The nanobody covered one face of a helix in Endonuclease V, together with parts of the neighbouring loops. This surface had a nonpolar middle, bordered by charged and aromatic side chains.

Target sequence: MTRVNTIDPTLLLDQHLTREYQEITRVSTLARPYTAKDRVPKAYTLGTGHVIFFYDKGEFLRKRCELLYAECIRRGFNVEYKEYRAHPNGMNKDWQPSMSDHLVNLQRLQEKLDMKPDWYRYLREDLNDPHHYENLPLLVRL

Starting nanobody: QVQLQESGGGLVQAGGSLRLSCAASGSSSSITYAGWYRQAPGKQREFVAISKDGKDHYAGSVKGRFTISRDNAKNTVYLQMNSLEPEDTAVYYCNVEISNRHYWGQGTQVTVSA

Predicted complex (target, then binder):
């Protein structure tokens, strides 16, 4: 399932970062049959309606796609630049996540880390290798 | 202990130019990654330009108008911003990698009036 995070890409663990970058452009494809008058959920959630919530937020997704790309390059991943295709019918609002939207994501990211604590990496290093610990994201240092 | 000093921001009219600088002190090692990011009030942070492994990358909104560069002798990163538009108004942050560690500047305000 395509998931758009609210957390600054510089704070995402490597696997979450690269997966989101790979998947984010799918939202513009899925939005194509929608119009500005179609129902879009009012609240950000991780469950039902997650992708549909973004159908009118093409400008947010365009900017996030570029930021995800830049962070992938910063970490030394070999990714291709992907232009985020504008949503149709003027469905290209910007959006600012609330603190509660961020907390929902932080909780989910912590749950995933707890399930596979030895699998995740940051800056291409295992979380158990401390030589880059000052660059570890907030989730690991809390 | 690396310290970053950003400078070159300010108020400029649309169509004008600014050159941002980000000078790293406290290390004899060279910068291996350089990046510029920006954030306007109430908006998501945006990628602007990055330089790594001899290659430069630009956000689509600034390509052709902005140029990232480095002076390795001064451990300084620059962002030349030409043809400025009101939509370029933001706090600009530099990010550099030195000796496998990443450092962020405190930000410098750029304001572009119509």
């Amino acid at each position: 399932m395509t998931r758009v995070n609210t957390i600054d890409p510089t704070l995402l663990l490597d696997q979450h970062l690269t997966r989101e970058y790979q998947e984010i452009t799918r939202v513009s494809t899925l939005a194509r049959p929608y119009t500005a008058k179609d129902r879009v959920p009012k609240a950000y959630t991780l469950g039902t309606g997650h992708v549909i919530f973004f159908y009118d937020k093409g400008e947010f997704l365009r900017k996030r796609c570029e930021l995800l790309y830049a962070e992938c390059i910063r970490r030394g991943f070999n990714v291709e630049y992907k232009e985020y295709r504008a949503h149709p019918n003027g469905m290209n609002k910007d959006w600012q996540p609330s603190m509660s939207d961020h907390l929902v994501n932080l909780q989910r990211l912590q749950e995933k880390l707890d399930m596979k604590p030895d699998w995740y990496r940051y800056l291409r290093e295992d979380l158990n290798d401390p030589h880059h610990y000052e660059n570890l994201p907030l989730l690991v240092r809390l | 202990q690396v310290q970053l000093q950003e400078s070159g921001g300010g108020l400029v009219q649309a169509g004008g130019s600014l050159r941002l600088s980000c000078a790293a002190s406290g290390s004899s090692s060279s910068i291996t990654y350089a990046g510029w990011y920006r954030q306007a009030p109430g908006k998501q942070r945006e990628f602007v330009a990055i330089s790594k492994d001899g290659k430069d990358h630009y956000a689509g909104s600034v390509k052709g108008r902005f140029t990232i560069s480095r002076d390795n002798a001064k451990n300084t990163v620059y962002l030349q911003m030409n043809s400025l538009e009101p939509e370029d108004t933001a706090v600009y942050y530099c990010n550099v990698e030195i000796s496998n560690r990443h450092y962020w500047g405190q930000g410098t305000q750029v304001t572009v009036s119509a």

Residues are numbered sequentially along each chain, not by an antibody scheme. In the starting design, the binder's Y37, F47 and I50 lay across the target's L67, A70 and I73. The binder's R45 and E46 formed salt bridges with the target's D8 and K63, while its CDR loops gathered around the target's R74, near the end of the helix. All structures and binding outcomes described here were computed predictions, and none was measured in an experiment.

## Variant 1: K52V

The binder's K52, in CDR2, formed a hydrogen bond to the backbone of the target's R74, and this edit replaced it with valine. The variant was predicted to fall far short of the running best, at this point the starting design. No reliable binding pose emerged, possibly because a short, branched side chain could not match the reach of lysine.

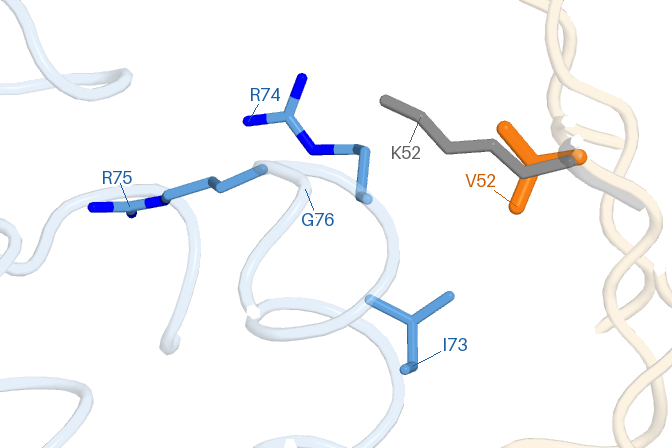
K52V is shown near the target's I73, R74, R75 and G76, with the old side chain gray, the new one orange and target residues blue. Only one of the repeated predictions is pictured each time, with dashes for its possible hydrogen bonds; only those that persist from model to model count as bonds in the text.

## Variant 2: K52E

K52E reversed the charge of the side chain that met the backbone of the target's R74. The modelled complex was much weaker than that of the running best, and its geometry was uncertain. Backbone carbonyls at the end of a helix carry partial negative charge, which probably suited an amine better than a carboxylate.

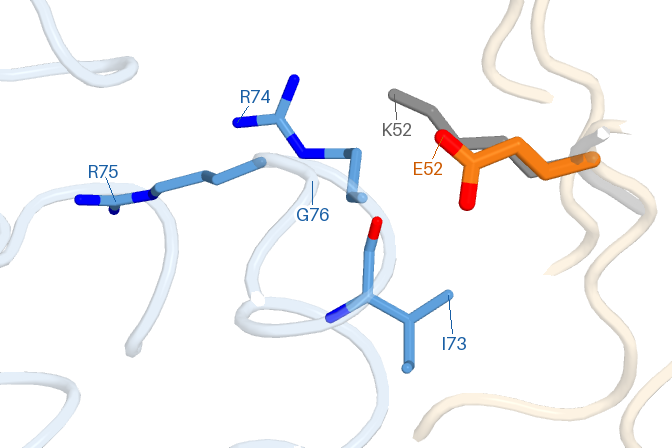
K52E is laid onto the earlier design's pose, beside the target's I73, R74, R75 and G76.

## Variant 3: K52Y

Tyrosine next replaced the lysine bonded to the target's R74, offering a ring and a hydroxyl group. Per the model, K52Y probably lowered affinity sharply. The binder could not be placed with confidence, suggesting that a hydrogen bond donor on a rigid, neutral ring was no substitute for lysine.

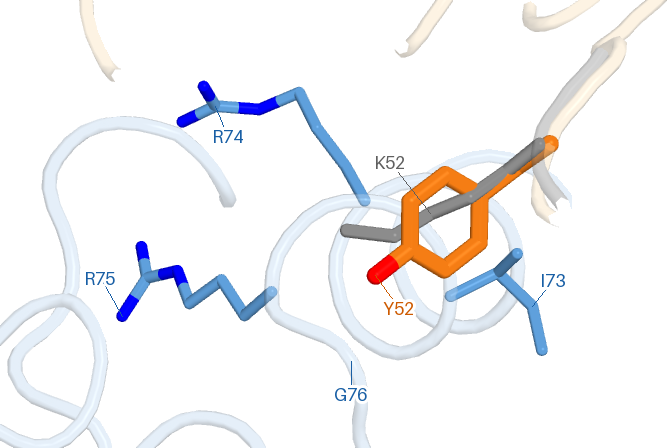
K52Y is shown with the target's I73, R74, R75 and G76.

## Variant 4: K52W

K52W put the largest aromatic side chain at the same contact with the target's R74 backbone. The prediction read as a large loss in affinity. There was no dependable pose to inspect, but tryptophan may have been too bulky, and it lacked both the charge and the flexibility of lysine. The starting design remained the running best.

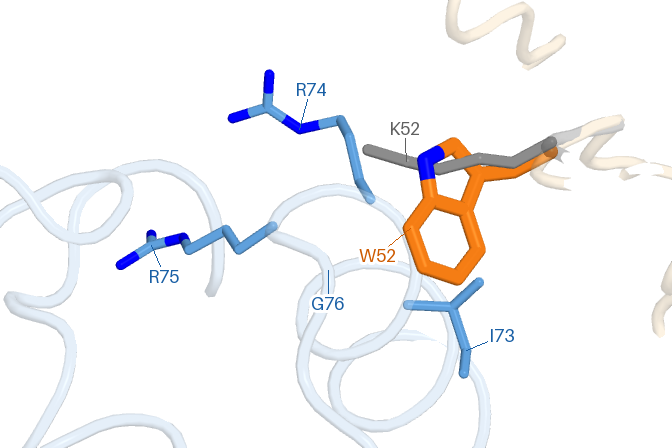
K52W is shown beside the target's I73, R74, R75 and G76.

## Variant 5: A59P

The binder's A59, in CDR2, only grazed the target's E66 before it was changed to proline. In predicted standing, this variant roughly matched the running best and was not carried forward.

Proline rested against E66, and the binder's Y33 gained contact with the target's I73. However, the binder's E46 and F47 lost their packing against the target's K63 and L67, respectively, and its K52 lost the backbone hydrogen bond. The gains and losses may have cancelled.

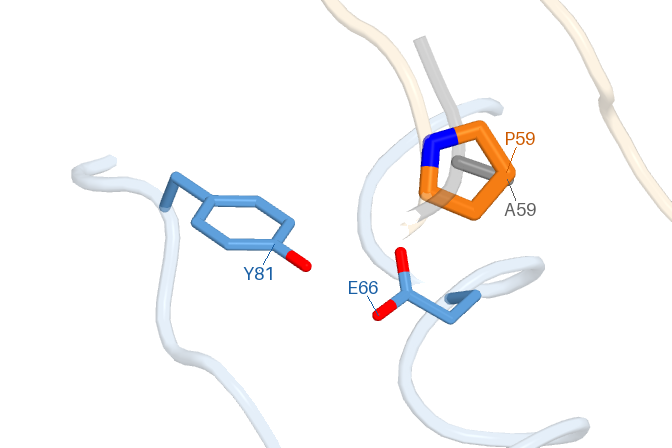
A59P is shown with the target's E66 and Y81.

## Variant 6: Y33K

In CDR1, the binder's Y33 lay against the target's R74, and the edit exchanged it for lysine. The variant was predicted to bind far less tightly than the running best, with no well-defined pose. Aromatic rings pair favorably with arginine, so lysine plausibly replaced an attraction with repulsion between positive charges.

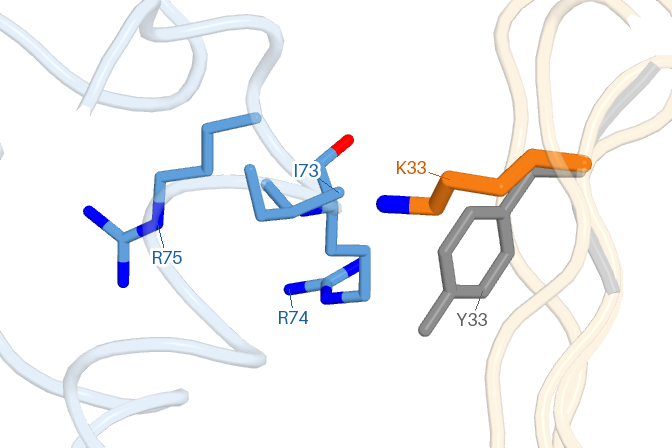
Y33K is overlaid on the earlier design's pose, near the target's I73, R74 and R75.

## Variant 7: H102N

H102N shortened a CDR3 residue that both packed against the target's R74 and formed a hydrogen bond with it. According to the model, the edit probably raised affinity, and this variant became the running best.

Asparagine made only glancing contact with R74, and the binder's K52 lost its hydrogen bond. Meanwhile, the binder's Y37, Q44 and F47 gained packing against the target's A70, L67 and Y69, respectively. A smaller residue may have let the framework settle more closely along the helix.

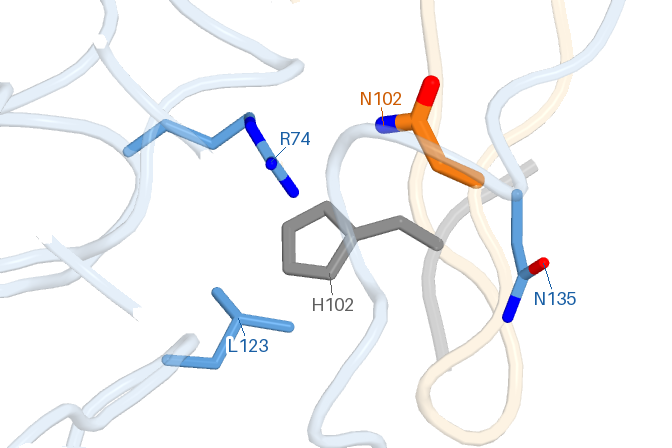
H102N is shown with the target's R74, L123 and N135.

## Variant 8: I50L

The binder's I50, in CDR2, sat on the target's A70 and I73 and was changed to its isomer leucine. The computed result pointed to a gain in affinity, and I50L joined H102N in the running best.

Leucine touched the same residues. The binder's K52 recovered its bond to the target's R74 backbone, while its F47 lost contact with the target's Y69. Moving the branch point farther from the backbone probably improved the fit to this nonpolar patch.

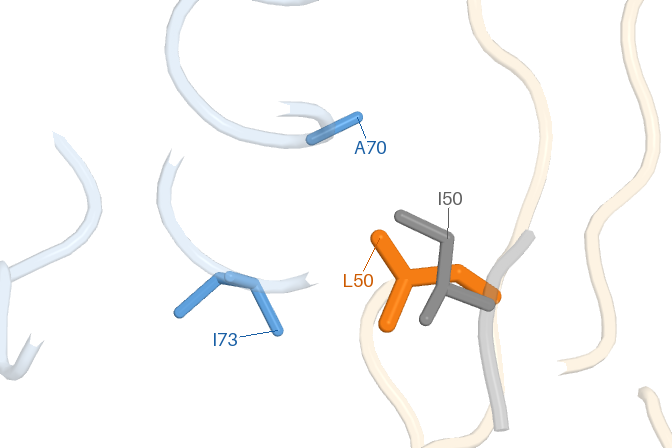
I50L is shown against the target's A70 and I73.

## Variant 9: A59K

A59K introduced lysine where the binder's alanine lightly brushed the target's E66 and Y81. Set against the running best, it was predicted to underperform by a wide margin and yielded no trustworthy pose. Since compact proline had been tolerated, the cause may have been lysine's length, or its charge near the target's R62 and K63.

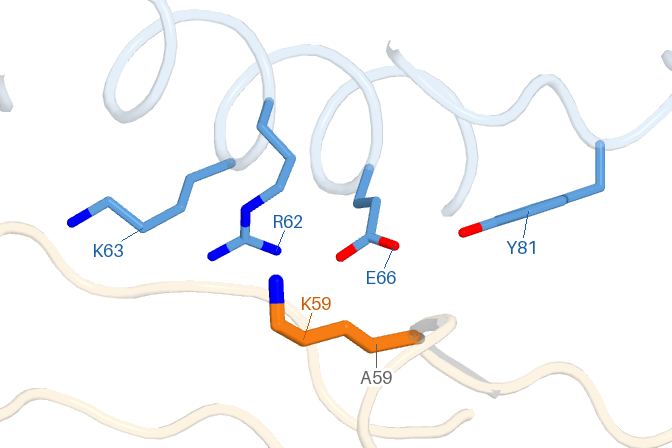
A59K is laid onto the earlier design's pose, with the target's R62, K63, E66 and Y81.

## Variant 10: H57I

The binder's H57, in CDR2, formed a hydrogen bond with the target's Y69 and packed against both Y69 and I73. With isoleucine in its place, the complex was expected to hold together much less tightly than that of the running best.

Isoleucine retained only the packing on Y69. The binder's N102 gained packing with the target's R74, but its E46 came close to the target's like-charged E66. That repulsion, or the loss of a polar group at position 57, may have been responsible.

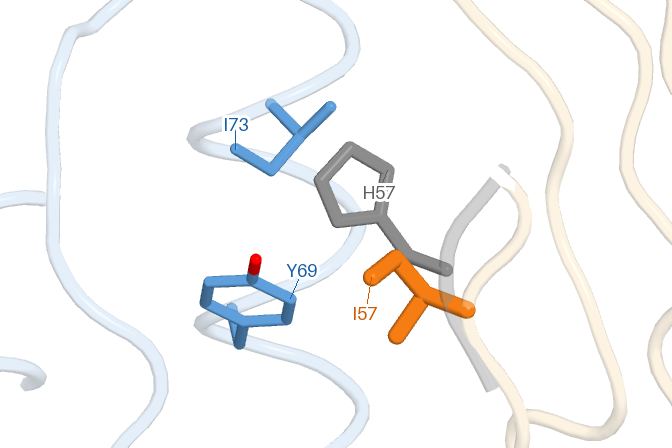
H57I is shown with the target's Y69 and I73.

## Variant 11: H57E

Glutamate then replaced the same histidine beside the target's Y69 and I73. Per the model, H57E probably boosted affinity, and it was carried forward into the running best.

Like isoleucine, glutamate kept only the packing on Y69, and the binder's N102 again closed against the target's R74. Losing histidine's hydrogen bond therefore could not alone explain the preceding result. This time no new approach between like charges appeared, and the site may have preferred a polar residue, but the contacts did not clearly account for the gain.

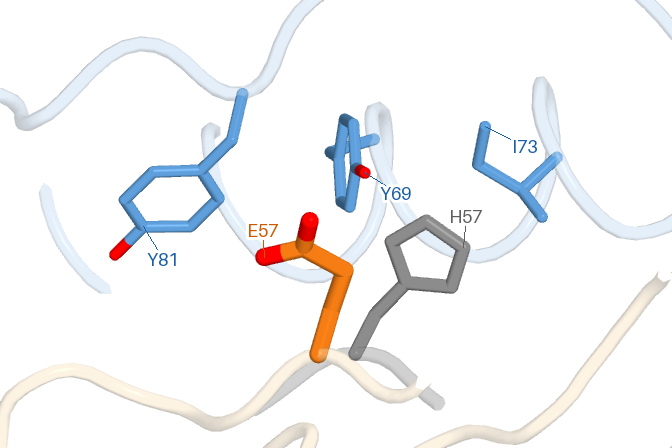
H57E is shown with the target's Y69, I73 and Y81.

## Variant 12: K52I

In the running best, the binder's K52 now leaned against the target's I73, and K52I made that side chain wholly nonpolar. The likely reading of the prediction was a steep loss in affinity, and no convincing pose formed. Because lysine's hydrogen bond had come and gone among well-placed designs, its value probably lay more broadly in its charge, length and flexibility.

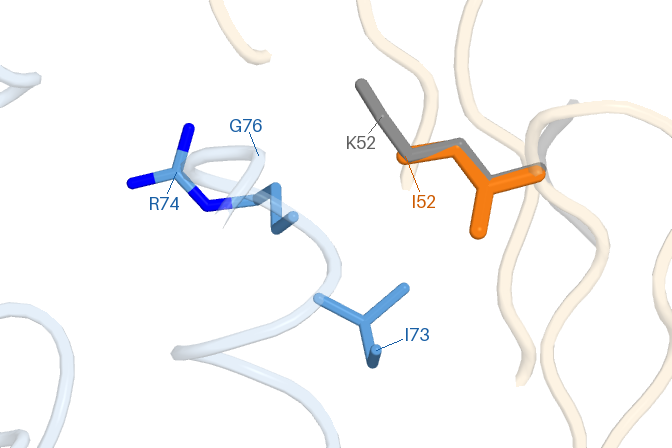
K52I is overlaid on the earlier design's pose, near the target's I73, R74 and G76.

## Variant 13: L50V

By this stage the binder's L50 contacted the target's Y69, A70 and I73, and the edit shortened it to valine. The variant's predicted standing was far below the running best. Its placement on the target was unresolved, and valine may have been too short to fill the patch.

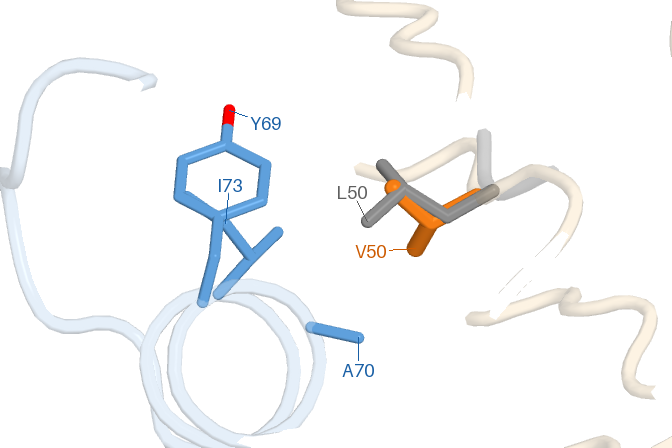
L50V is shown with the target's Y69, A70 and I73.

## Variant 14: L50E

L50E placed a carboxylate where leucine met the target's Y69, A70 and I73. The resulting complex was modelled as far weaker than that of the running best and had no reliable arrangement. Burying a charge against this largely nonpolar surface would probably have stripped away its water with little compensation.

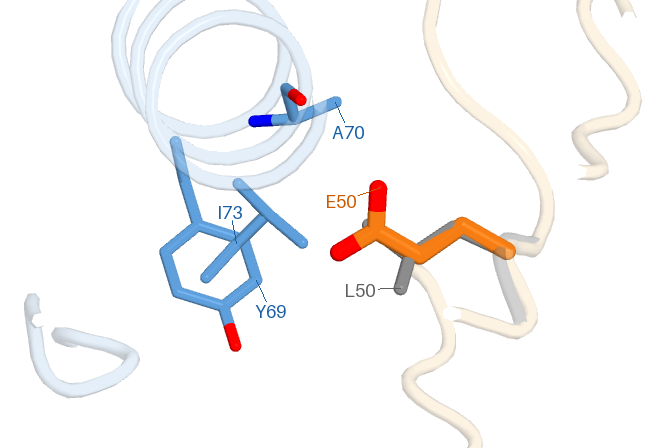
L50E is laid onto the earlier design's pose, against the target's Y69, A70 and I73.

## Variant 15: L50I

L50I restored the original residue at the contact with the target's Y69, A70 and I73. By the model's estimate, it probably reduced affinity greatly. The pose became uncertain, although isoleucine had supported one in the starting design. As with valine, branching next to the backbone seemed to fit poorly, perhaps more so with H57E now present.

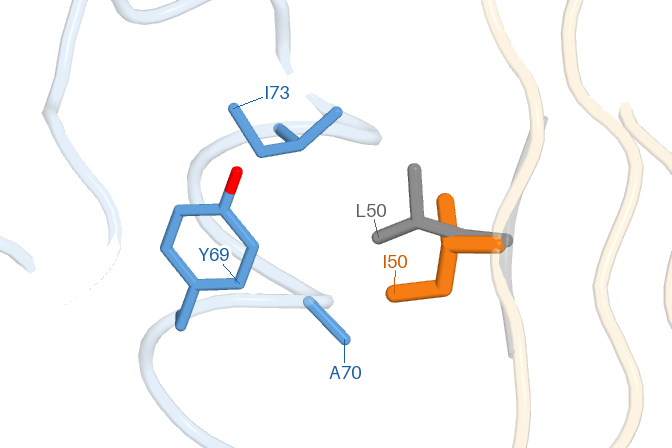
L50I is overlaid on the earlier design's pose, with the target's Y69, A70 and I73.

## Variant 16: E97Y

The binder's E97, in CDR3, formed a salt bridge with the target's R74 and was replaced by tyrosine. The computed outcome suggested a large loss in affinity, and the binder found no secure position. The edit removed the arginine's charge partner and added bulk, either of which could have been costly.

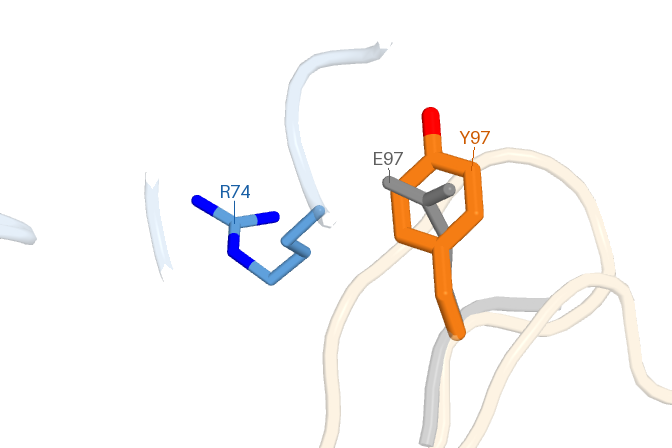
E97Y is laid onto the earlier design's pose, beside the target's R74.

## Variant 17: Y58S

The binder's Y58, in CDR2, made only marginal contact with the target's Y81 before being reduced to serine. This variant was predicted to outperform the running best and took its place.

Serine itself scarcely reached Y81, but the binder's E57 now packed against that residue and the backbone of its G60 formed a hydrogen bond with it. The binder's K55 also bonded to the backbone of the target's V79, while its Q44 lost a backbone hydrogen bond to the target's Q96. Removing the ring may have allowed CDR2 to settle against the target's loop.

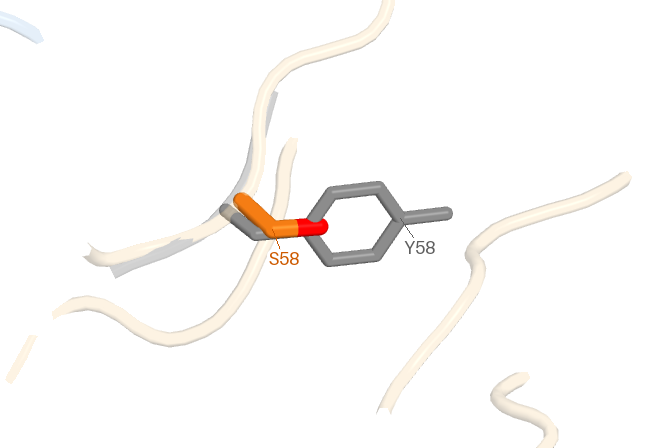
Y58S is shown with no target residue near enough to be drawn.

## Variant 18: E97D

E97D shortened the binder's acidic partner for the target's R74 by one methylene group. The variant was predicted to bind about as tightly as the running best and was not adopted.

Aspartate kept the salt bridge and also packed against R74. The binder's E57 gained a hydrogen bond to the target's Y69, while its K55 lost the one to V79. Taken with E97Y, this suggested that negative charge mattered more than exact length.

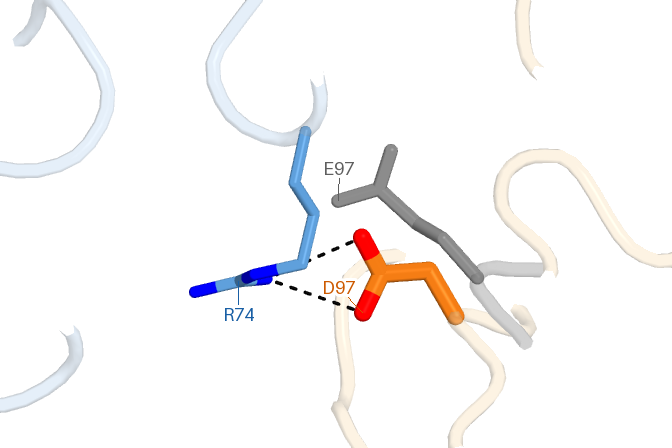
E97D is shown with the target's R74.

## The final design and the target's preferences

The best design overall was variant 17, which combined I50L, H57E, Y58S and H102N. It was predicted to bind far better than the starting design, and its interface was modelled with confidence.

Final nanobody: QVQLQESGGGLVQAGGSLRLSCAASGSSSSITYAGWYRQAPGKQREFVALSKDGKDESAGSVKGRFTISRDNAKNTVYLQMNSLEPEDTAVYYCNVEISNRNYWGQGTQVTVSA

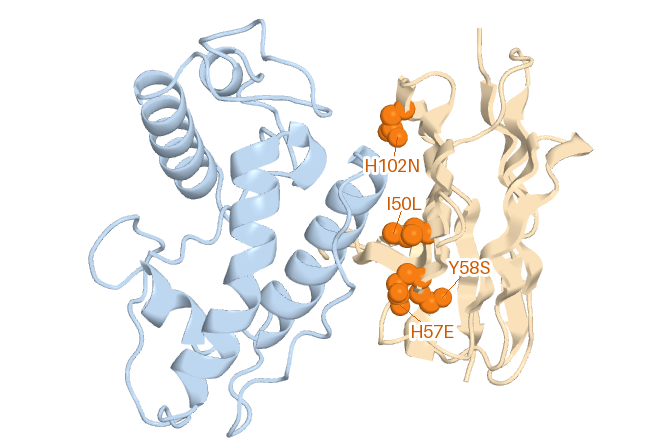
The whole final complex is shown with the target pale blue, the binder pale orange and the side chains that differ from the start as orange spheres.

The predictions favored a binder with leucine at position 50, over the target's Y69, A70 and I73. Around the target's R74, they favored tyrosine at binder position 33, lysine at 52 and either acidic residue at 97, with asparagine preferred to histidine at 102. Toward the target's Y81, glutamate at binder position 57 and a small serine at 58 fared best. The binder's framework residues Y37, Q44, R45, E46, F47 and G60 supplied much of the remaining interface, although no edit tested them.

On the same predictions, the choices to avoid in the binder were a charged or beta-branched residue at 50, any tested replacement of K52, lysine at 33 or 59, isoleucine at 57 and tyrosine at 97. Overall, the modelled target preferred a closely fitted nonpolar contact on its helix, aromatic and acidic partners for its arginine, and polar residues beside the adjoining loop.